How does a small protein cover an oily surface that is interrupted by charges? That is the problem posed by this site on a carboxymuconolactone decarboxylase family protein from a Myxococcales bacterium, where methionines, alanines and aromatic rings lie beside lysines and glutamates. Every structure described here is a computational estimate, as is every gain, loss or lack of change.

The target sequence is: MSEHRLTLGQRIFVGLYRTMTSVMVGYRDPFVADYVKTYGIGEFMSWAKASYAMHKMLKERWGPVEAQFVVAFAALWSGCRWCGVGHLLAGNLELYKREGELGPVDERWVPKLQMMRDVEVLQELLGHLDDPRWERMARLVERQYLLHAGLVEEESRDDELLQTANTMWEWVVECTITAMDFEPGAIPAPTPLGKDRKLVQRYRDAREQQALEAETRG

The starting minibinder, 63 residues long, is: MSPEKEFLSRLIKLLREEDSEYNLKVARLLEMASSGSFKSPEDLIDFFFFFLFDFFYFFYDDR

Computed backbone of the complex, before any changes:
């Protein structure tokens, strides 16, 4: 639907962008066509470049795992299922590759989390982060939520980073095909790690084992 | 301000708060793109190539 209303130049750009992302990170971008149709090529390029700079700043400040989680939490509150699942997976793959450990938040939970009110999502996340290992992440996600909800004022550069990340996805949600149509297991990570099929499979196997152990304990 | 303009405005402010040649260049290019106007052909060329270079840098630098 959206693609038949694109100009020739827009169709060419969308095709090139999707090809580049498919080669670089292994996924076909699901919203570039709608974004370009609605706002034009220049606005999309500006958003994409700004989003890459946002990731870089977050990564420099807190590291690659926290950067992906901050971006993913922003997506949870903005309602982008694809973005939330993908960036949680990206952070979890980064942690799994580096440490051999499973992150505290399973990206496959996103559909259930997105059925909750934002404060309930925070409470659920904090419950999973209730471990000394995750203390910094828990404080980040709590502060990020308080800024998102307008309950605190920005008091530091860290607050500016978190609140800026919170605004990153609002237009993307309106331009996605649909956050509701994609199964979490089919959503790729927006990172070169997502192309490492052995890594992804080992990570998925570990998550399945984790779930089986939780069921036998409960 | 429209929702997409808020993200860009905030991000540009963040970029300009750091004394980084990269961040200041990104901020300048985003400001020009946002206004729909480039002051010189050099700025348009910089925007296009920096977009492409940044795309490769973002995905390859941390592999």
């Amino acid at each position: 639907m959206s693609e038949h209303r694109l100009t020739l130049g827009q169709r060419i750009f969308v095709g090139l962008y999707r090809t580049m992302t498919s080669v670089m990170v292994g996924y076909r971008d699901p919203f570039v066509a709608d974004y370009v149709k609605t706002y034009g090529i220049g606005e999309f390029m500006s958003w994409a470049k700004a989003s890459y700079a946002m990731h870089k700043m977050l990564k420099e400040r807190w590291g690659p795992v926290e950067a992906q989680f901050v971006v993913a939490f922003a997506a949870l509150w903005s309602g982008c299922r694809w973005c939330g699942v993908g960036h949680l997976l990206a952070g979890n793959l980064e942690l799994y590759k580096r440490e051999g450990e499973l992150g505290p938040v399973d990206e496959r939970w996103v559909p259930k989390l997105q059925m909750m009110r934002d404060v309930e999502v925070l409470q659920e996340l904090l419950g999973h982060l209730d471990d000394p290992r995750w203390e910094r992440m828990a404080r980040l996600v709590e502060r990020q939520y308080l800024l998102h909800a307008g309950l605190v004022e920005e008091e530091s550069r860290d607050d500016e980073l978190l609140q800026t990340a919170n605004t990153m996805w609002e237009w993307v949600v309106e331009c996605t095909i649909t956050a509701m149509d994609f199964e979490p297991g089919a959503i790729p990570a927006p990172t070169p790690l997502g192309k490492d099929r052995k890594l992804v499979q080992r990570y998925r196997d570990a998550r399945e084992q984790q779930a089986l152990e939780a069921e036998t304990r409960g | 301000m429209s929702p997409e303009k808020e993200f860009l405005s905030r991000l540009i402010k963040l970029l300009r708060e750091e004394d980084s040649e990269y961040n200041l260049k990104v901020a300048r290019l985003l400001e020009m793109a946002s206004s729909g106007s480039f002051k010189s052909p050099e700025d348009l060329i910089d925007f296009f190539f920096f977009f492409l270079f940044d795309f490769f840098y973002f995905f390859y630098d941390d592999r």

The binder's first helix lays F7, L11 and L14 against a patch that includes target M54, M57 and T164. Its second helix passes target K49, and its phenylalanine-rich third helix covers target M20, M24 and Y52. Each round is built on the best design so far and compared with it.

Could E4Y/L11V cost the binder some of its grip on the target? No, the predicted grip tightens, and both substitutions are kept. In the first helix, tyrosine gives up the glutamate's hydrogen bond to target W171 but rests against E43, S46 and W47 as well as W171. The shorter valine retains target A50 and loses M54, M57 and T164. Broader packing by the ring may outweigh that loss, though neither substitution is tested alone.

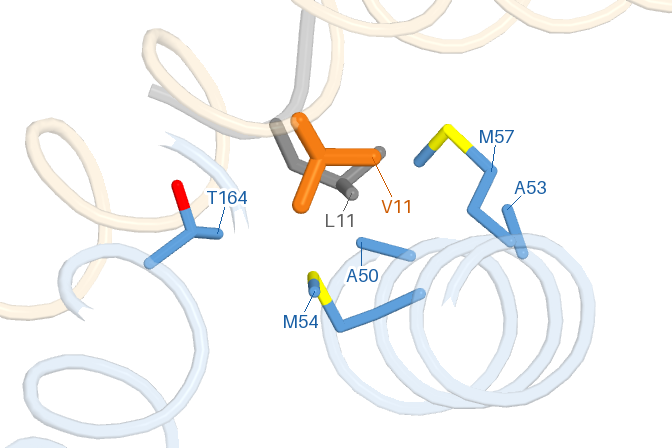
L11V is shown with the old side chain in gray, the new one in orange, and target A50, M54, M57 and T164 in blue. Only one of the repeated predictions is pictured each time, with dashes for its possible hydrogen bonds; some don't hold up in repeat predictions, and the text doesn't count them.

Would E17D/N23S be a step backward for this binder? No, the prediction is more like standing still, and the pair is set aside. At the end of the first helix, aspartate preserves both the salt bridge to target R157 and the like charge near E160. In the second helix, serine loses only a glancing touch on target K56.

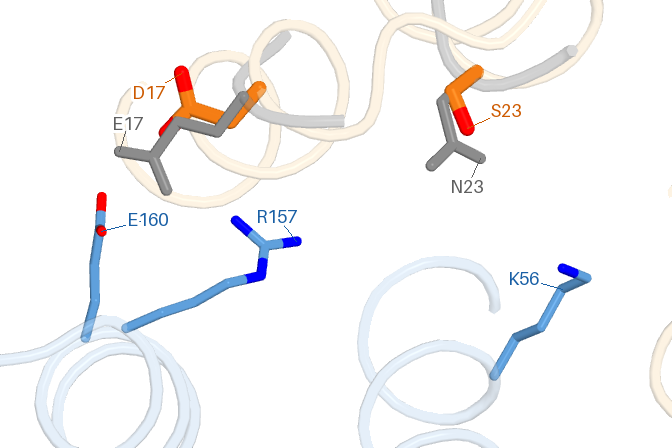
E17D/N23S is shown with target K56, R157 and E160.

Does F47T/Y60M reduce the binder's affinity for the target? No, computed affinity seems steady, and neither third-helix substitution is adopted. Threonine loses the ring's contacts with target M45 and S46. Methionine still meets target M24, but without the tyrosine's hydrogen bond to that backbone or its contact with P192. Binder F51 gains contact with target K49, which may partly compensate.

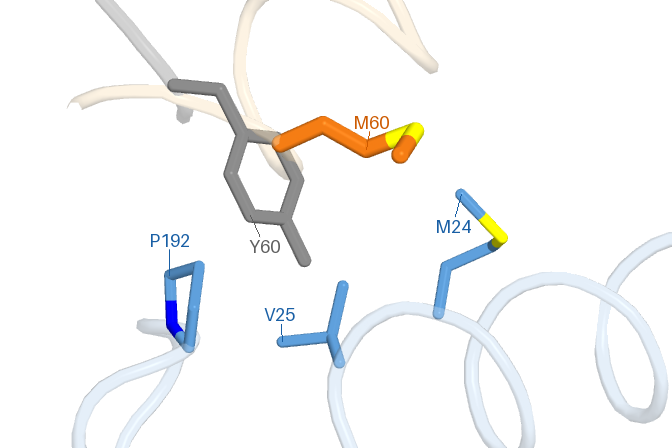
Y60M is shown with target M24, V25 and P192.

Could F58V loosen the binder's grip? No, the modelled grip tightens, and valine is carried forward. This third-helix position lies against target Y52 and H55 with either side chain. Its backbone hydrogen bond to target K59 disappears, while neighboring binder Y57 gains one and settles against that lysine. A smaller side chain plausibly lets the helix seat better.

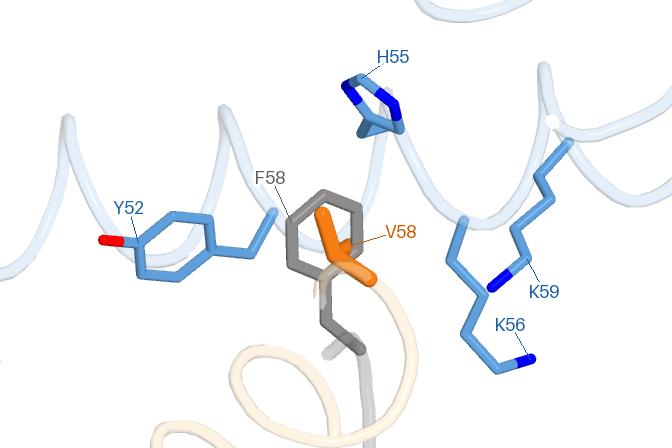
F58V is shown with target Y52, H55, K56 and K59.

Would F49E/F59Y set the binder back? No, it is a predicted step forward, and both third-helix substitutions stay. Position 49 makes no lasting contact with the target before or after. Tyrosine at 59 keeps the ring's place among target V25, Y52, P190, T191 and P192, adding hydrogen bonds to Y52 and the P190 backbone. These bonds are a likely contributor, although replacing an unused oily ring with glutamate could also matter.

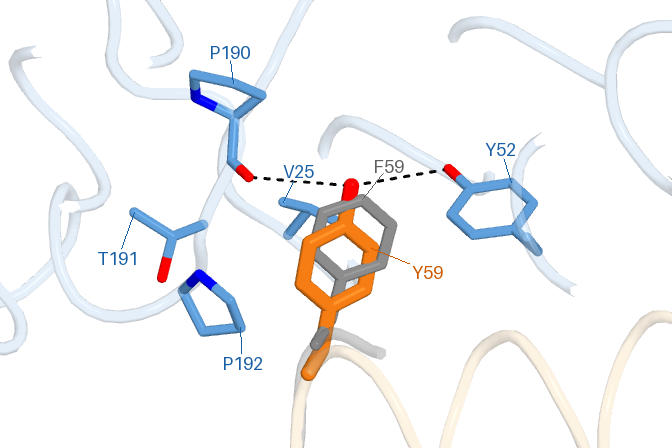
F59Y is shown with target V25, Y52, P190, T191 and P192.

Does E6L/Y60F lower affinity for the target? Yes, predicted affinity seems to decrease, so the pair is dropped. Leucine in the first helix leans more fully on target T167 than glutamate does. Phenylalanine, lacking tyrosine's hydroxyl, loses the hydrogen bond to the target M24 backbone and also leaves P192. That detachment may be the cost, since methionine, tolerated here earlier, at least stays against M24.

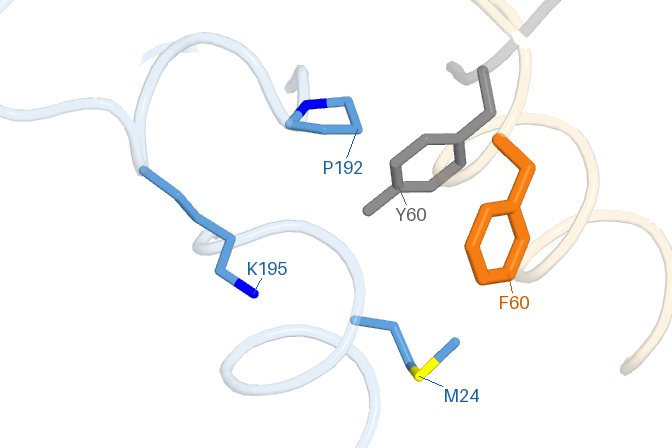
Y60F is shown with target M24, P192 and K195.

Could V26S/D61G cost the binder some grip? No, the computed grip tightens, and this becomes the best design so far. Where valine in the second helix only grazes target K49 and A53, serine forms a hydrogen bond to K49. A small hydroxyl is a natural partner for lysine's charged tip. Glycine in the binder's tail retains the backbone hydrogen bond to target K59, and its share of the gain is unresolved in this round.

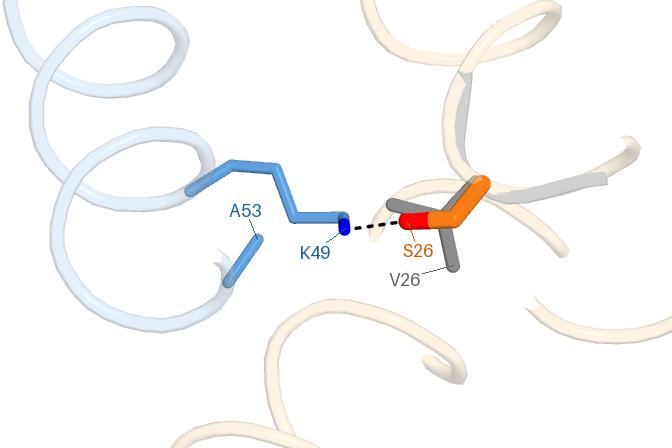
V26S is shown with target K49 and A53.

Would V58F/R63N be a step backward? Yes, predicted binding worsens, and the pair is discarded. The restored ring reaches target Q68 but leaves K56. In the tail, asparagine trades arginine's faint contact with target E60 for a hydrogen bond to the K59 backbone. Meanwhile binder F53 and Y57 lose their packing against target K56 and K59, respectively, again suggesting that bulk at 58 unsettles its neighbors.

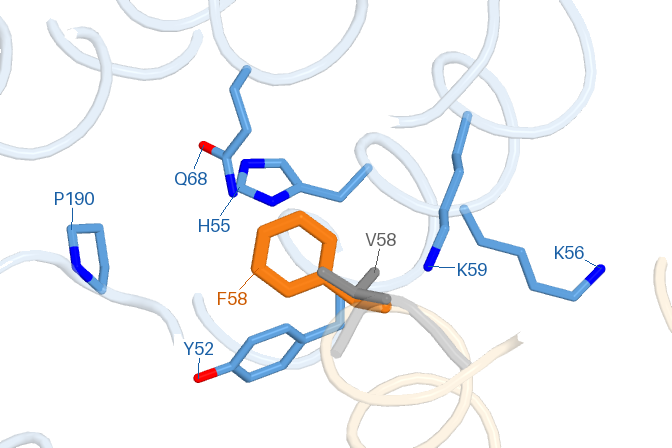
V58F is shown with target Y52, H55, K56, K59 and Q68.

Does L8P/F50Y reduce the binder's affinity? No, modelled affinity seems steady, and the best design so far stands. Proline weakens the first helix's contact with target S46 and A50, while either ring at 50, in the third helix, only brushes target K49. Proline usually disrupts helices, but new contacts from binder S2 and P3 to target Y39 may offset the cost.

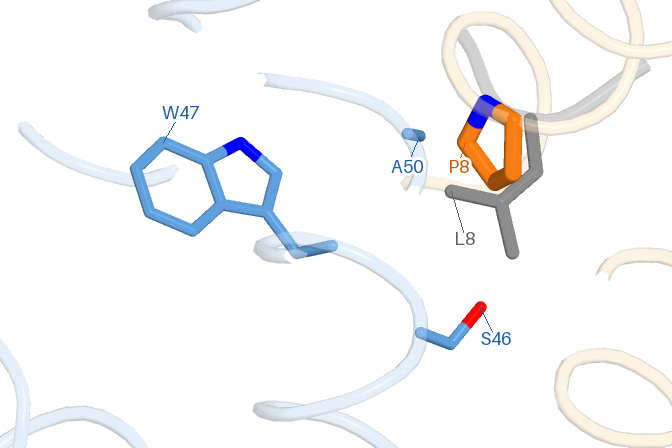
L8P is shown with target S46, W47 and A50.

Could S34L/L52F weaken the grip? No, the expected grip stays as before, and neither substitution is kept. Leucine in the second helix loses serine's slight touch on target S46, while phenylalanine in the third presses more fully on target M20. Contacts elsewhere come and go, apparently with little net effect.

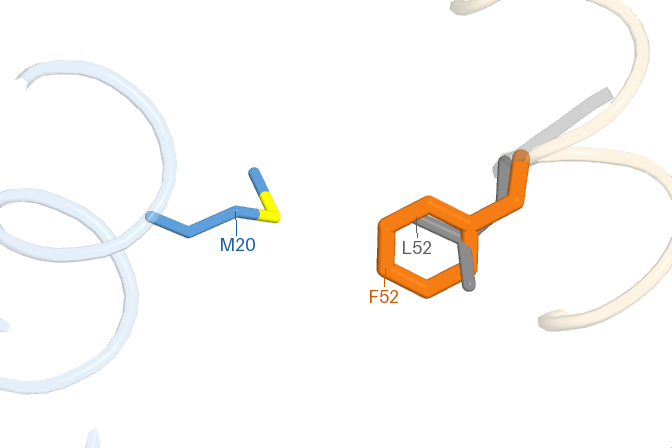
L52F is shown with target M20.

Would E6R move the binder backward? No, by prediction it stands still, so glutamate remains. Arginine exchanges packing against target T167 for a salt bridge with E170, and binder R10 gains a hydrogen bond to target T164. Salt bridges compete with water, which may explain why an attractive pairing brings no clear benefit.

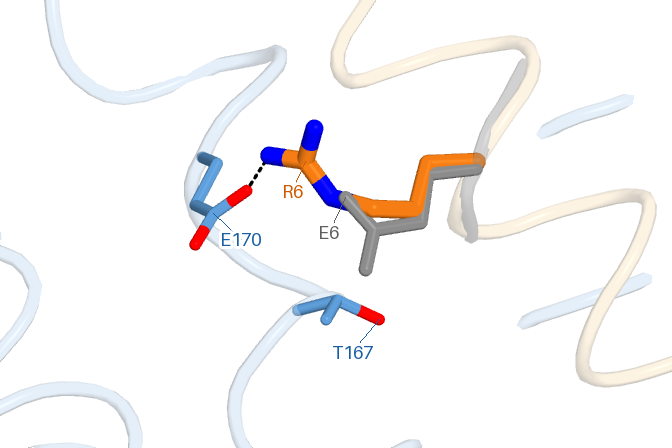
E6R is shown with target T167 and E170.

Does L15F/Y60F diminish affinity? Yes, computed affinity seems to fall, and the pair is rejected. Phenylalanine at 15 adds target A53 to the existing M57 contact, but its first-helix neighbor L14 loses packing against target R157 and E160. Phenylalanine at 60 holds target P192 this time, yet again lacks the bond to the M24 backbone. Both rounds with Y60F fare worse, which casts suspicion on it without isolating it.

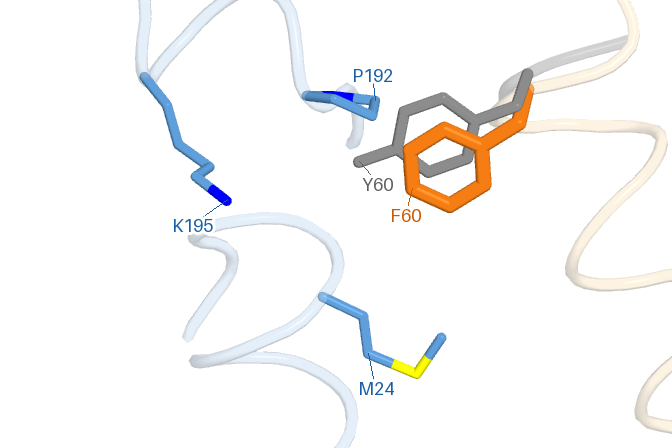
Y60F is shown beside target M24, P192 and K195.

Could Y4N/F56Y cost the binder some of its hold? No, the predicted hold is about the same, and the pair is left behind. Asparagine replaces tyrosine's packing against target E43, S46 and W171 with a hydrogen bond to Y35 and contact with W47, so position 4 appears to have alternative ways to engage. In the third helix, position 56 loses only a marginal touch on target M24.

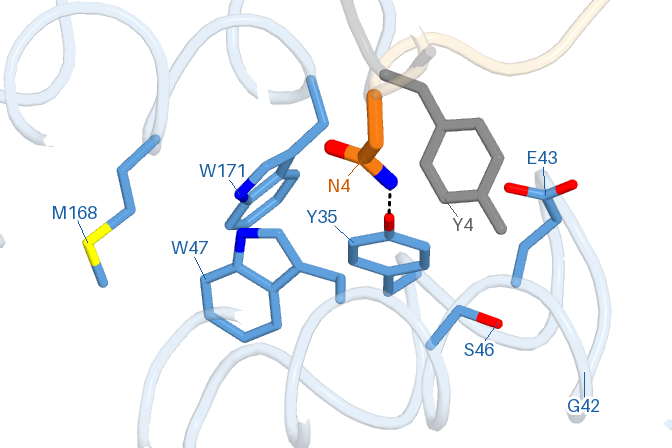
Y4N is shown with target Y35, E43, S46, W47 and W171.

Would Y4S/S26V be a step backward for this binder? Yes, modelled binding worsens, and neither substitution is retained. Serine at 4 keeps only target W171, with no new hydrogen bond like asparagine's. Valine at 26 forfeits the bond to target K49, and the packing that binder L30, F53 and D54 gain with V26S/D61G vanishes too. This supports a role for binder S26, though both substitutions may contribute.

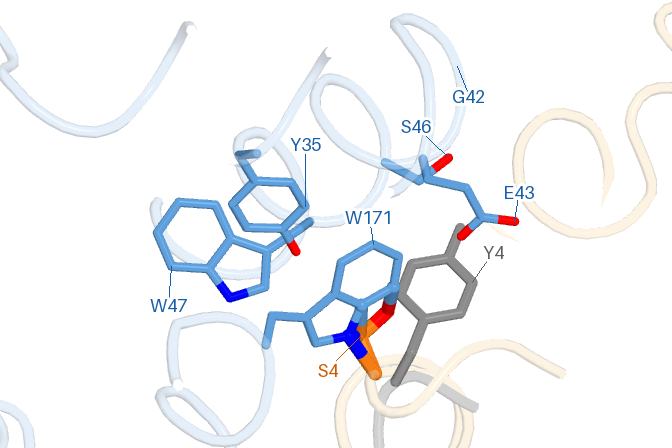
Y4S is shown with target Y35, E43, S46, W47 and W171.

Does V58K/R63Y reduce affinity for the target? Yes, predicted affinity seems to decrease, and the pair is dropped. Lysine keeps valine's contacts with target Y52, H55 and K59 but loses K56, while tyrosine in the tail finds no stable partner. A long, positive side chain may suit this lysine-lined stretch less well than compact valine does.

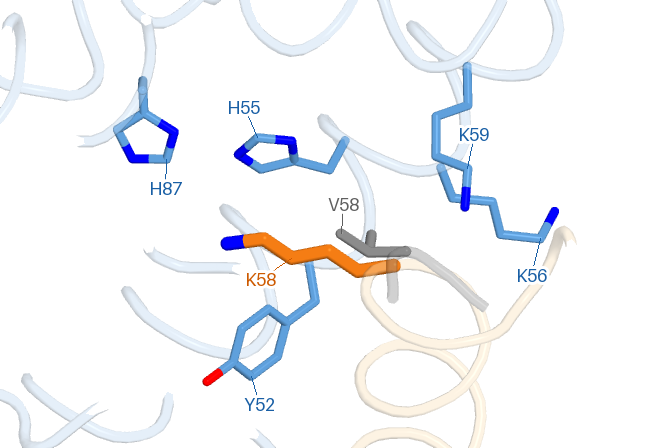
V58K is shown with target Y52, H55, K56 and K59.

The best design overall comes from the seventh round and carries E4Y/L11V/V26S/F49E/F58V/F59Y/D61G. It is predicted to bind far better than the start, and its interface is modelled with confidence.

Its sequence is: MSPYKEFLSRVIKLLREEDSEYNLKSARLLEMASSGSFKSPEDLIDFFEFFLFDFFYVYYGDR

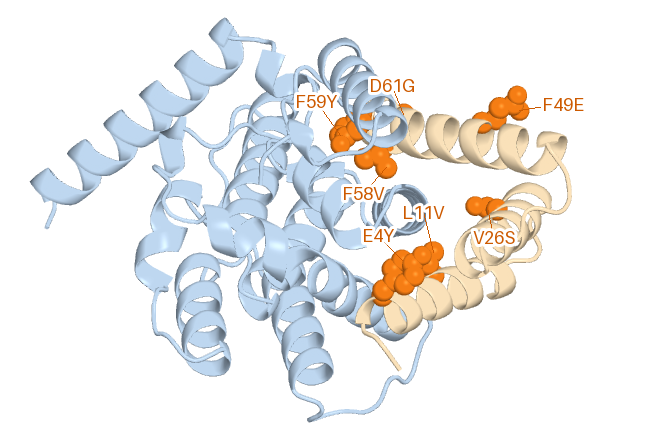
The final complex is shown with the target in pale blue, the binder in pale orange, and the side chains that differ from the start as orange spheres.

What, then, does this target want from a binder? The predictions favor designs with broad hydrophobic contact from the first and third helices. Binder F7 and L14 cover the patch around target M54, M57 and T164, and binder F51 and F55 cover the one around target M20 and Y52. Salt bridges join binder R10 and K13 to target E154 and E160, binder E17 and E18 to target R157, and binder D54 to target K49. These binder positions are never varied, so their importance is inferred from contacts.

Among the varied positions, the clearest preference is for compact valine at 58. With less certainty, because the substitutions come in pairs, the predictions favor hydroxyls that find partners: serine at 26 for target K49, tyrosine at 59 for target Y52, and tyrosine at 60 for the target M24 backbone, although methionine is tolerated there. At position 4 they accept a broad tyrosine ring or a hydrogen-bonding asparagine, both alongside valine at 11. They argue against phenylalanine at 58 and, more tentatively, against lysine there, phenylalanine at 60, and serine at 4 combined with valine at 26.